# Reading an Antibody Interface on a Pentapeptide Repeat Protein

Target, a pentapeptide repeat-containing protein from a Gammaproteobacteria bacterium (possibly one domain of it): MIVIYDKKGFNPLLTLEGDTLSGRDLRGAQLQEANLVQVDLSKADLSGADLSHADLRLANLRGARLDGCNLSHADLGGADLSQASLLQARLGGANLSDAQYEATALSAAILQQESTIALDALQKNPDGGKP

Starting binder, an antibody Fv with heavy chain (HC) and light chain (LC): VH: DVQLQESGPSLVKPSQTLSLTCSVTGDSITSNSWSWIRKFPGNRLEYMGYVSMFGKPFYNPSLKSRISITRDTSKNQYYLDLNSVTTEDTATYYCANGYGEYWGQGTLVTVSA VL: DIVLTQSPATLSVTPGNSVSLSCRASQSVNDYLHWYQQKSHESPRLLIKYATELVSGIPSRFSGSGSGTDFTLSINSVETEDFGMYFCQQLYGTPYTFGGGTKLEIK

Predicted complex (target, then binder):
């Protein structure tokens, strides 16, 4: 049984059977403000999910599918987004410091209000973040 | 075992709305995501969209605002509505779960004046 | 949209021989590729998920290989029940897309 709480720890946002979120179908999940620090979300399908303001620091998102998801103001610091799909994902205000990702995946995302994180990533290393 | 069954009209006139129902047995509609796929004459398959286990739809952009996929958890059914149909919408329509583990038998819908 | 190109379009084979069917993606889809069989008047049947995982209940003469852009469905010692259409589908990026199919027919 997995329960995902919000960042304050008071509100359960999602309860699922099993002991991992890796490879799970989470399309359209409502995970605003979720606490997902260091969670294994590898190969999870989060397409269309609302992850706005979520804490995703150090999360494993390798090969995750995030098409059309809302990551506005999410904290992805140190997260591993290698091989993730981000087509039309919203990243306005998101923190990508020390995150791993491919530049082509990031370029497919929607960067609202000229996100300085995305601009900084494109200027420093077109192959993505830290290896 | 999960079983899916399409139902609805086999003939729809141009400009009308094509409406199909998928009845699901052997699983709760809220425990999975549910898709509509169609096969055109000539064996071309098109993924139309889905409704997720959380009730969130996705629609293929090729169908723009013509498509709606909804569900009724009390009846354990989900639905396809395709507006403003033309003869190009003539196809066999399938319902399927998740990532294609189970499919309905398919229903041929002909769009003709 | 990610385009999947299947080849050959038609493959004629004598039962007992082995065959390979190709699916090529226009960009990497990692291992998010499924293979389906569809016989006349039937719905598609999932054979292989995630490029290489044989679905429970599918005969072991079917196998899948590849990753990224180049994928192969192999049928070792084709049986008469195997004739029909075969489709690949990518589930990496939305909208999900199908290949044009390969028809496997008796020689």

Pentapeptide repeat proteins typically coil into a four-sided helix of stacked short strands. Here the antibody sits mainly on loops. The target offers charged residues (D25, R27, K43, D45, R65, D67) beside small or greasy ones (L14, L26, G28, A29, A84). Binder residues are numbered sequentially along each chain, not by an antibody scheme.

In the starting model, HC S33, Y50, S52 and Y99 gather around the target's R27 and its acidic neighbors, while HC F54 covers L14, L26, G28 and A29. LC D31 forms a salt bridge with K43, and LC residues 91 to 96 run past R65, D67 and A84.

All structures and effects here are computed from modelled interfaces; none is measured, and whether any design really binds is unknown. Each step changes the working design, the best one so far.

## HC F54->H, HC Y99->Q, LC Y32->L

Three aromatic residues are replaced together. HC F54 (CDR-H2) packs on the target's L14, L26, G28 and A29. HC Y99 (CDR-H3) packs on D25, R27 and D45 and hydrogen-bonds to D45. LC Y32 (CDR-L1) packs on K43 and R65, and its side chain hydrogen-bonds to the backbone of K43 and G63. Can smaller or more polar side chains do these jobs?

Prediction: the modelled interface deteriorates greatly, and the working design stays as it is. The model gives no trustworthy placement, so new contacts can't be read. Losing three aromatic surfaces at once probably hurts, but the step can't say which loss matters most.

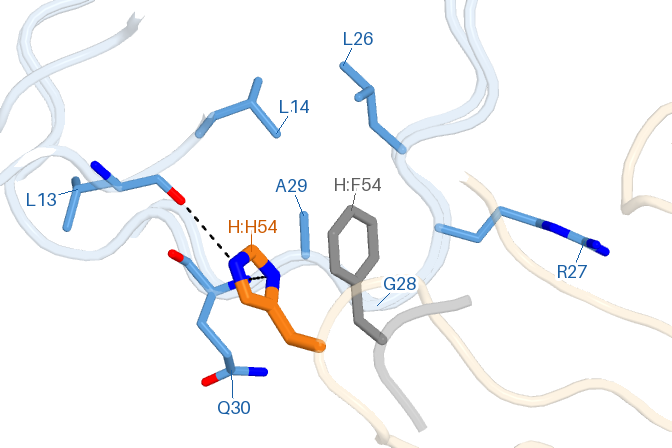
HC F54->H, with the old side chain in gray, the new one in orange and target residues, including L14, L26, G28 and A29, in blue. The close-ups each come from a single predicted structure, whose polar contacts are dashed; the description keeps to bonds found in a majority of the models.

## LC Y92->H

LC Y92 (CDR-L3) packs on the target's S85, and its side chain hydrogen-bonds to the backbone of A84. What does a smaller, still polar ring do here?

Prediction: the modelled interface hardly changes, so the working design keeps Y92. H92 still packs on S85 but no longer bonds to A84. That hydrogen bond seems to be worth little in the model.

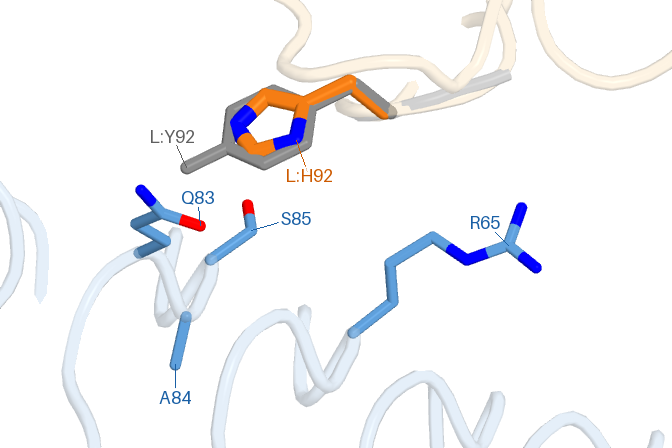
LC Y92->H beside the target's R65, Q83, A84 and S85.

## HC S52->D, LC N30->R, LC Y92->F

HC S52 (CDR-H2) packs on the target's R27 and hydrogen-bonds to its backbone. LC N30 (CDR-L1) hydrogen-bonds through its side chain to the backbone of Q83. LC Y92 has the contacts just described. Does adding an acid near R27, a base near Q83 and a plain phenyl ring at 92 help?

Prediction: predicted affinity decreases sharply, and the working design is unchanged. No reliable pose emerges, so the contacts can't explain the result or divide the blame among the three edits.

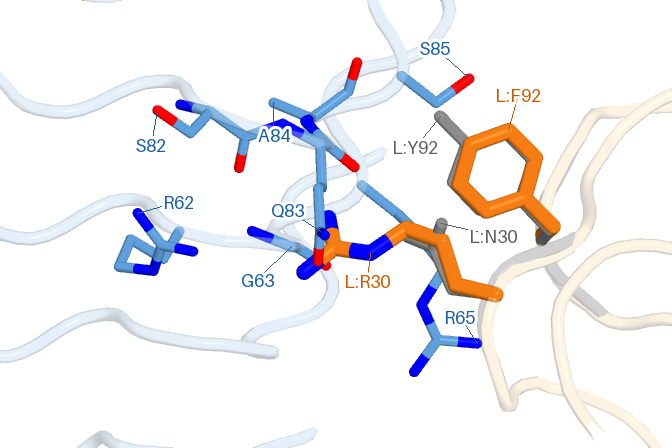
LC Y92->F and N30->R, laid onto the earlier design's pose, near the target's Q83, A84 and S85.

## LC Y92->F

Now the phenyl ring is tried alone. The edit removes only the hydroxyl of Y92, which bonds to the backbone of A84 while the residue packs on S85. Is that hydroxyl needed?

Prediction: the modelled interface improves, and F92 joins the working design. The new ring packs on both A84 and S85. A likely reason is that a purely apolar ring suits the small surface of A84 better than a polar one.

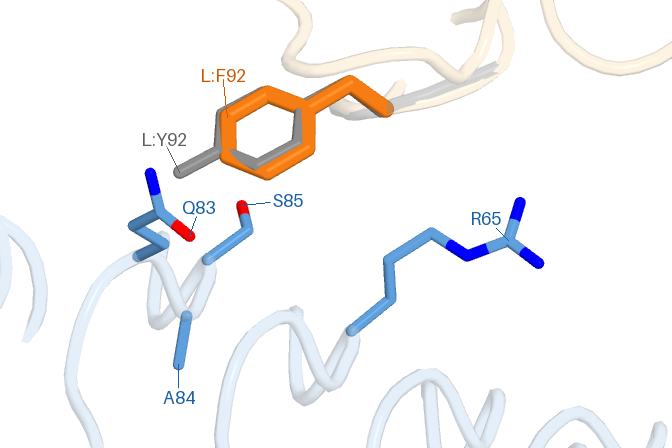
LC Y92->F against the target's R65, Q83, A84 and S85.

## HC S33->N, HC F54->Y, LC T94->M

HC S33 (CDR-H1) hydrogen-bonds to the target's D25 and R27. HC F54 packs on L14, L26, G28 and A29. LC T94 (CDR-L3) hydrogen-bonds to D67 through both its backbone and its side chain. What follows from a longer amide, an added hydroxyl and a greasy methionine?

Prediction: predicted affinity falls a long way, and none of the edits is kept. The model can't place the variant dependably. Methionine can't replace threonine's side-chain hydrogen bond to D67, which may contribute, but the three effects remain tangled.

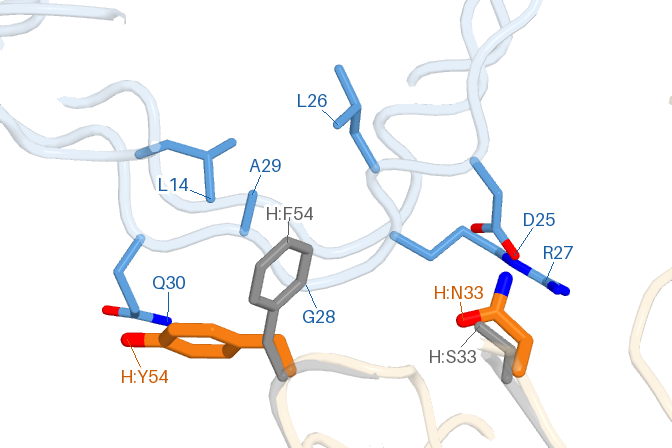
HC F54->Y and S33->N, laid onto the earlier design's pose, near the target's L14, D25, L26 and R27.

## HC Y50->F, HC S52->F, HC Y99->F

All three heavy-chain residues touch the target's R27. Y50 (CDR-H2) packs on it, S52 packs on it and bonds to its backbone, and Y99 packs on it as well as on D25 and D45, with a hydrogen bond to D45. Can three phenylalanines hold this charged patch?

Prediction: the modelled interface deteriorates severely, leaving the working design in place. Again there is no dependable pose to inspect. The edits strip hydroxyls from a charged, polar area, a plausible cost that can't be assigned to one position.

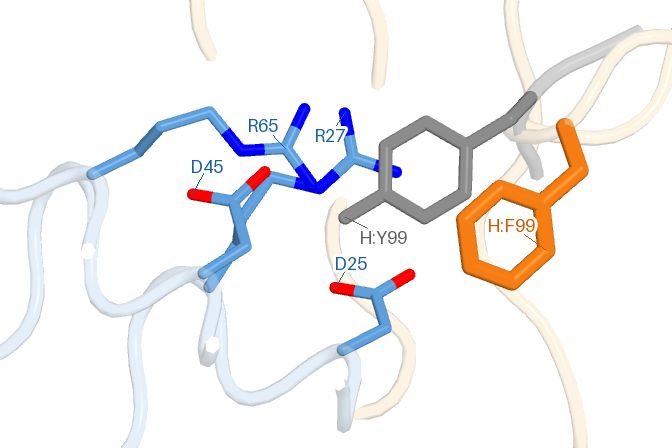
HC Y99->F, laid onto the earlier design's pose, near the target's D25, R27, D45 and R65.

## HC Y50->F, HC F54->Y, LC Y32->I

HC Y50 packs on the target's R27, and HC F54 on L14, L26, G28 and A29. LC Y32 packs on K43 and R65 and bonds to the backbone of K43 and G63. Which of these contacts outlast the edits?

Prediction: a large drop in predicted affinity, so the working design stands. This time the pose is readable. HC F50 and Y54 keep the listed contacts of the residues they replace, while LC I32 packs only on R65. LC F92 also shifts from A84 toward R65. The contact losses point to I32, which has neither ring nor hydroxyl, though no single edit is isolated.

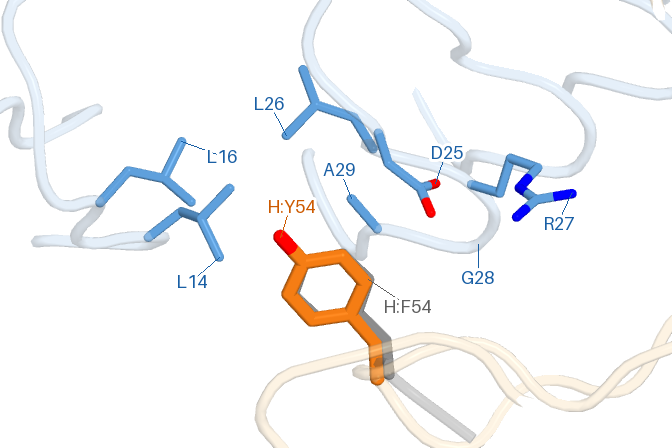
HC F54->Y among the target's L14, L26, G28 and A29.

## LC L91->E

LC L91 (CDR-L3) hydrogen-bonds to the target's R65 through its backbone. Might an acidic side chain gain something from that basic neighbor?

Prediction: it does not; the modelled interface deteriorates greatly, and L91 stays. E91 keeps the same backbone hydrogen bond, and no salt bridge to R65 appears. The listed contacts don't explain the size of the fall.

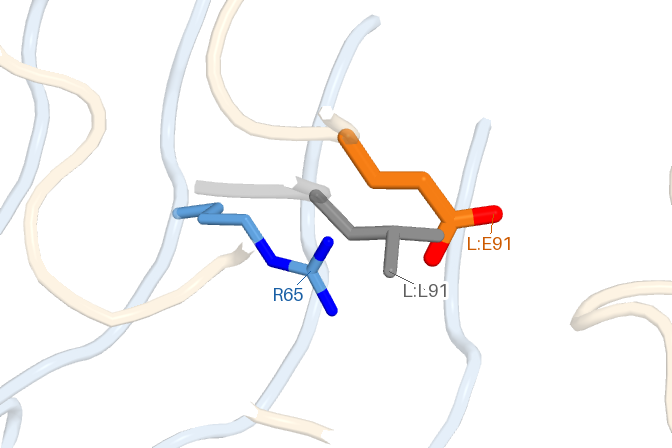
LC L91->E beside the target's R65.

## HC K56->V, LC G93->S, LC T94->H

HC K56 (CDR-H2) packs on the target's G28, and its side chain bonds to the backbone of G48. LC G93 lies near D67 and S85 with only slight contact. LC T94 makes backbone and side-chain hydrogen bonds to D67. What happens when all three change?

Prediction: predicted affinity increases, and all three edits enter the working design. HC V56 still packs on G28 but gives up the bond to G48. LC S93 gains a hydrogen bond to D67, while H94 keeps its backbone bond and packs on D67. The better engagement of acidic D67 is a reasonable explanation, but the edits share the credit.

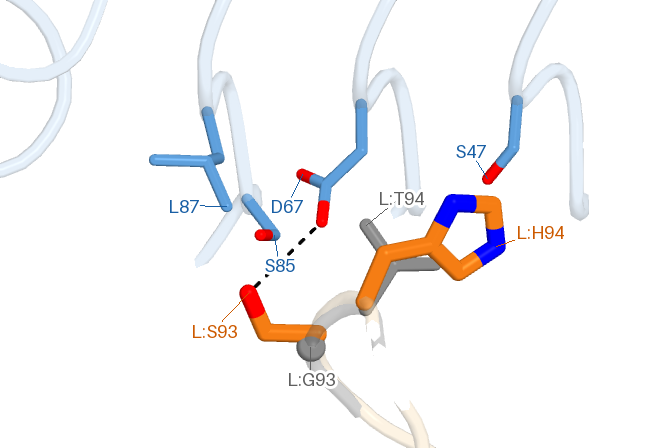
LC T94->H and G93->S around the target's S47, D67, S85 and L87.

## HC V56->K, LC Y32->F, LC H94->D

HC V56 packs on the target's G28. LC Y32 packs on K43 and R65 and bonds to the backbone of K43 and G63. LC H94 packs on D67 and bonds to it through the backbone. What if lysine returns at 56, Y32 loses its hydroxyl and 94 becomes acidic?

Prediction: the modelled interface deteriorates, and the edits are dropped. HC K56 regains its bond to G48. LC F32 keeps its packing but loses both backbone hydrogen bonds, and D94 brings a negative charge close to D67. Repulsion between those acids probably contributes, though the step doesn't separate it from the other changes.

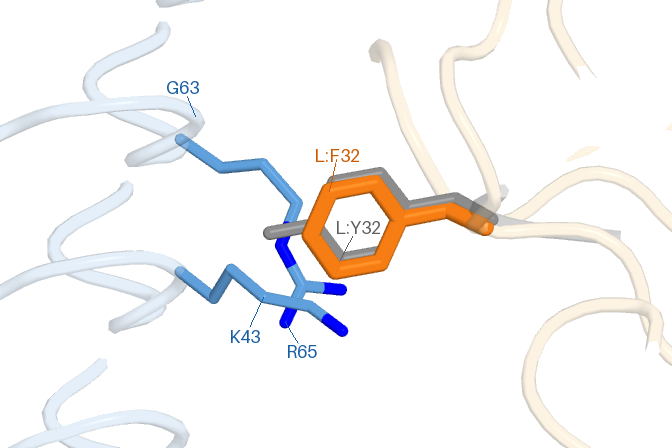
LC Y32->F near the target's K43, G63 and R65.

## HC Y50->E, HC S52->G, LC Y50->R

HC Y50 packs on the target's R27; HC S52 packs there too and bonds to its backbone. LC Y50 (CDR-L2) has only a slight contact with R65. Can a new acid facing R27 pay for the other two edits?

Prediction: predicted affinity decreases greatly, and the working design holds. HC E50 does form a salt bridge with R27, but G52 scarcely meets that residue, and HC Y99 loses its packing on R27 and its hydrogen bonds to D25 and D45. LC R50 sits near K43, another positive charge. One new salt bridge apparently can't offset such wide disruption.

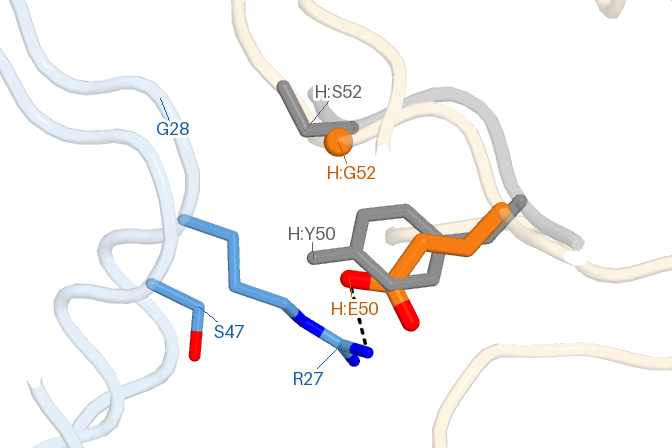
HC Y50->E and S52->G near the target's R27, G28 and S47.

## HC S52->V, LC Y50->R, LC F92->G

HC S52 packs on the target's R27 and bonds to its backbone, LC Y50 grazes R65, and LC F92 packs on A84 and S85. What remains with valine, arginine and glycine in their places?

Prediction: the modelled interface again deteriorates greatly, and nothing is carried forward. The variant has no dependable pose. Glycine has no side chain with which to replace the F92 ring, a likely part of the loss, but its share is unknown.

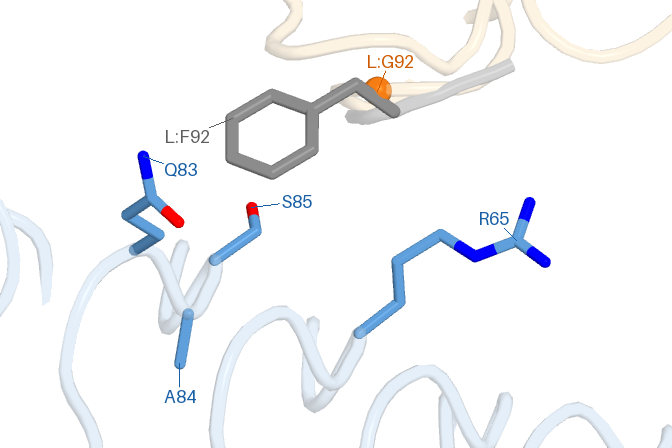
LC F92->G, laid onto the earlier design's pose, near the target's R65, Q83, A84 and S85.

## LC Y32->W

LC Y32 packs on the target's K43 and R65, with side-chain hydrogen bonds to the backbone of K43 and G63. Does a larger aromatic ring serve as well?

Prediction: predicted affinity drops heavily, and Y32 remains. W32 packs on D45 and R65, losing K43 and both backbone bonds. HC Y99 also loses its packing on R65, and LC F92 its packing on A84. Tryptophan's bulk probably upsets the fit here.

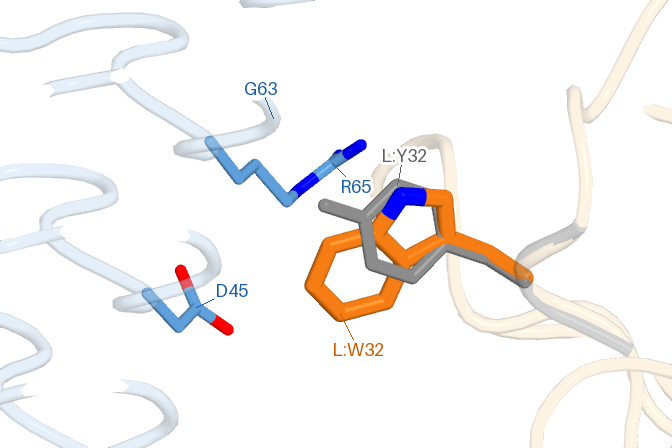
LC Y32->W, with the old binder laid onto the new pose, near the target's D45, G63 and R65.

## LC F92->W

LC F92 packs on the target's A84 and S85. Is more aromatic surface better at this spot?

Prediction: no, the modelled interface deteriorates greatly, and F92 stays. W92 keeps both contacts and adds R65, yet HC Y99 loses its hydrogen bond to D25 and its packing on R65. The larger ring may force an adjustment that costs more than its extra contact returns.

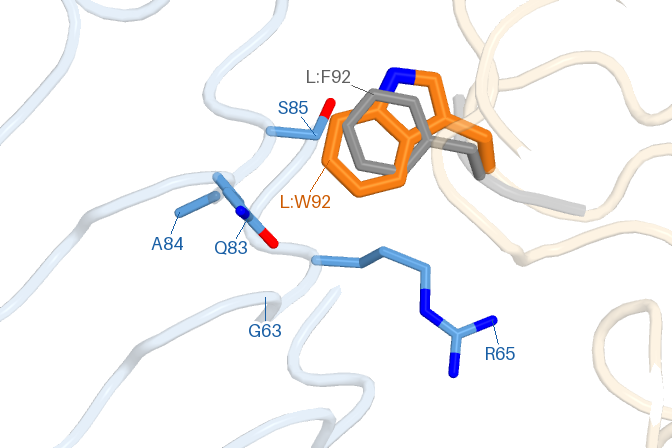
LC F92->W against the target's R65, Q83, A84 and S85.

## LC L91->I

LC L91 bonds to the target's R65 through its backbone. Does the shape of this greasy side chain matter?

Prediction: predicted affinity is essentially unchanged, so the working design keeps L91. I91 retains the backbone bond, although HC Y99 loses its hydrogen bond to D25. Similar size and greasiness probably make the swap tolerable.

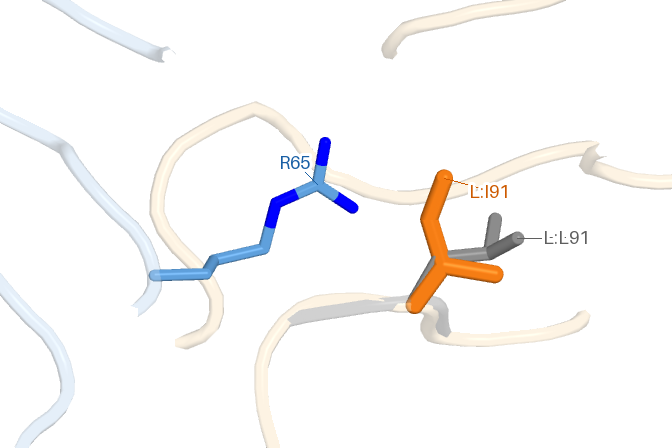
LC L91->I beside the target's R65.

## HC Y99->F

In the working design, HC Y99 hydrogen-bonds to the target's D25 and D45 and packs on D25, R27, D45 and R65. What does its hydroxyl contribute when this edit is made alone?

Prediction: the modelled interface deteriorates, and Y99 is retained. F99 packs only on D25. New hydrogen bonds from LC H94 to D67 and LC Y96 to D45 don't make up the difference. Phenylalanine can't hydrogen-bond to the two acids, which probably explains much of the loss.

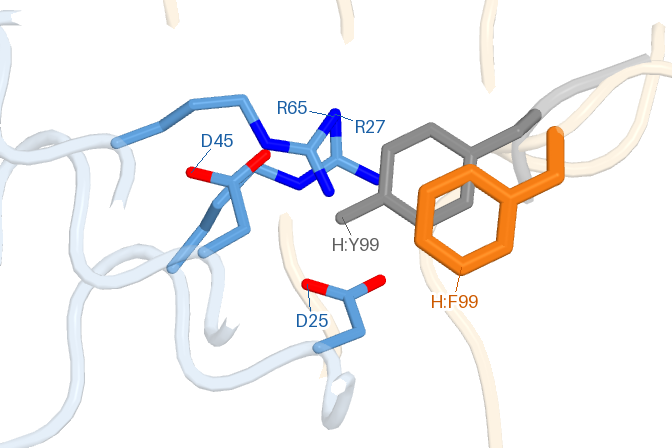
HC Y99->F near the target's D25, R27, D45 and R65.

## The final design

The best design carries HC K56->V and LC Y92->F, G93->S and T94->H. Its modelled interface is far better than the starting one.

Final binder, HC and LC: VH: DVQLQESGPSLVKPSQTLSLTCSVTGDSITSNSWSWIRKFPGNRLEYMGYVSMFGVPFYNPSLKSRISITRDTSKNQYYLDLNSVTTEDTATYYCANGYGEYWGQGTLVTVSA VL: DIVLTQSPATLSVTPGNSVSLSCRASQSVNDYLHWYQQKSHESPRLLIKYATELVSGIPSRFSGSGSGTDFTLSINSVETEDFGMYFCQQLFSHPYTFGGGTKLEIK

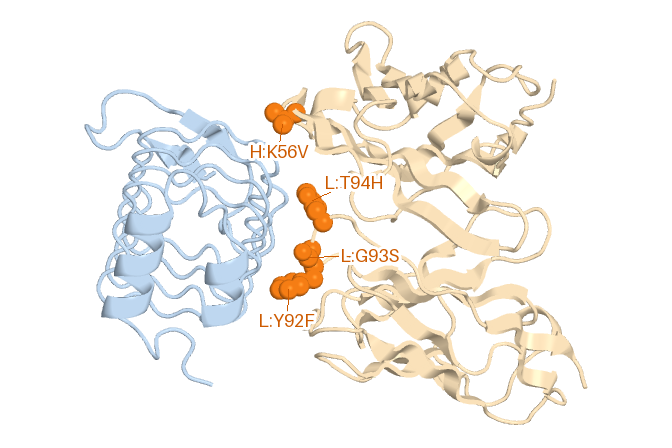
The whole final complex, with the target in pale blue, the binder in pale orange and the side chains that differ from the start as orange spheres.

## What this target wants from a binder

The predictions favor a tyrosine at HC 99, with a ring to lie over R27 and R65 and a hydroxyl to reach D25 and D45. Removing that hydroxyl alone is costly. LC 32 also favors tyrosine: tryptophan alone fails badly in the model, and leucine, isoleucine and phenylalanine appear only in losing combinations.

At LC 92, facing A84 and S85, a mid-sized apolar ring does best. Phenylalanine beats tyrosine, histidine roughly matches tyrosine, and tryptophan seems too large. LC 91 favors a greasy side chain, leucine or isoleucine, over an acid.

Near D67, serine at LC 93 and histidine at LC 94 belong to a favorable set that includes valine at HC 56; their separate worth is unresolved. An acid at LC 94 looks unwise beside D67, and arginine at LC 50 looks doubtful near K43, though both were tested only in company.

The predictions give no reason to change HC S33, Y50, S52 or F54, or LC N30. Every replacement tried there belongs to a losing group, so this is caution rather than proof that each residue is essential. LC D31, with its salt bridge to K43, was never varied. Overall, the model rewards polar aromatics among the charges and a compact greasy ring on the small residues; it penalizes excess bulk and does not reward new charge for its own sake.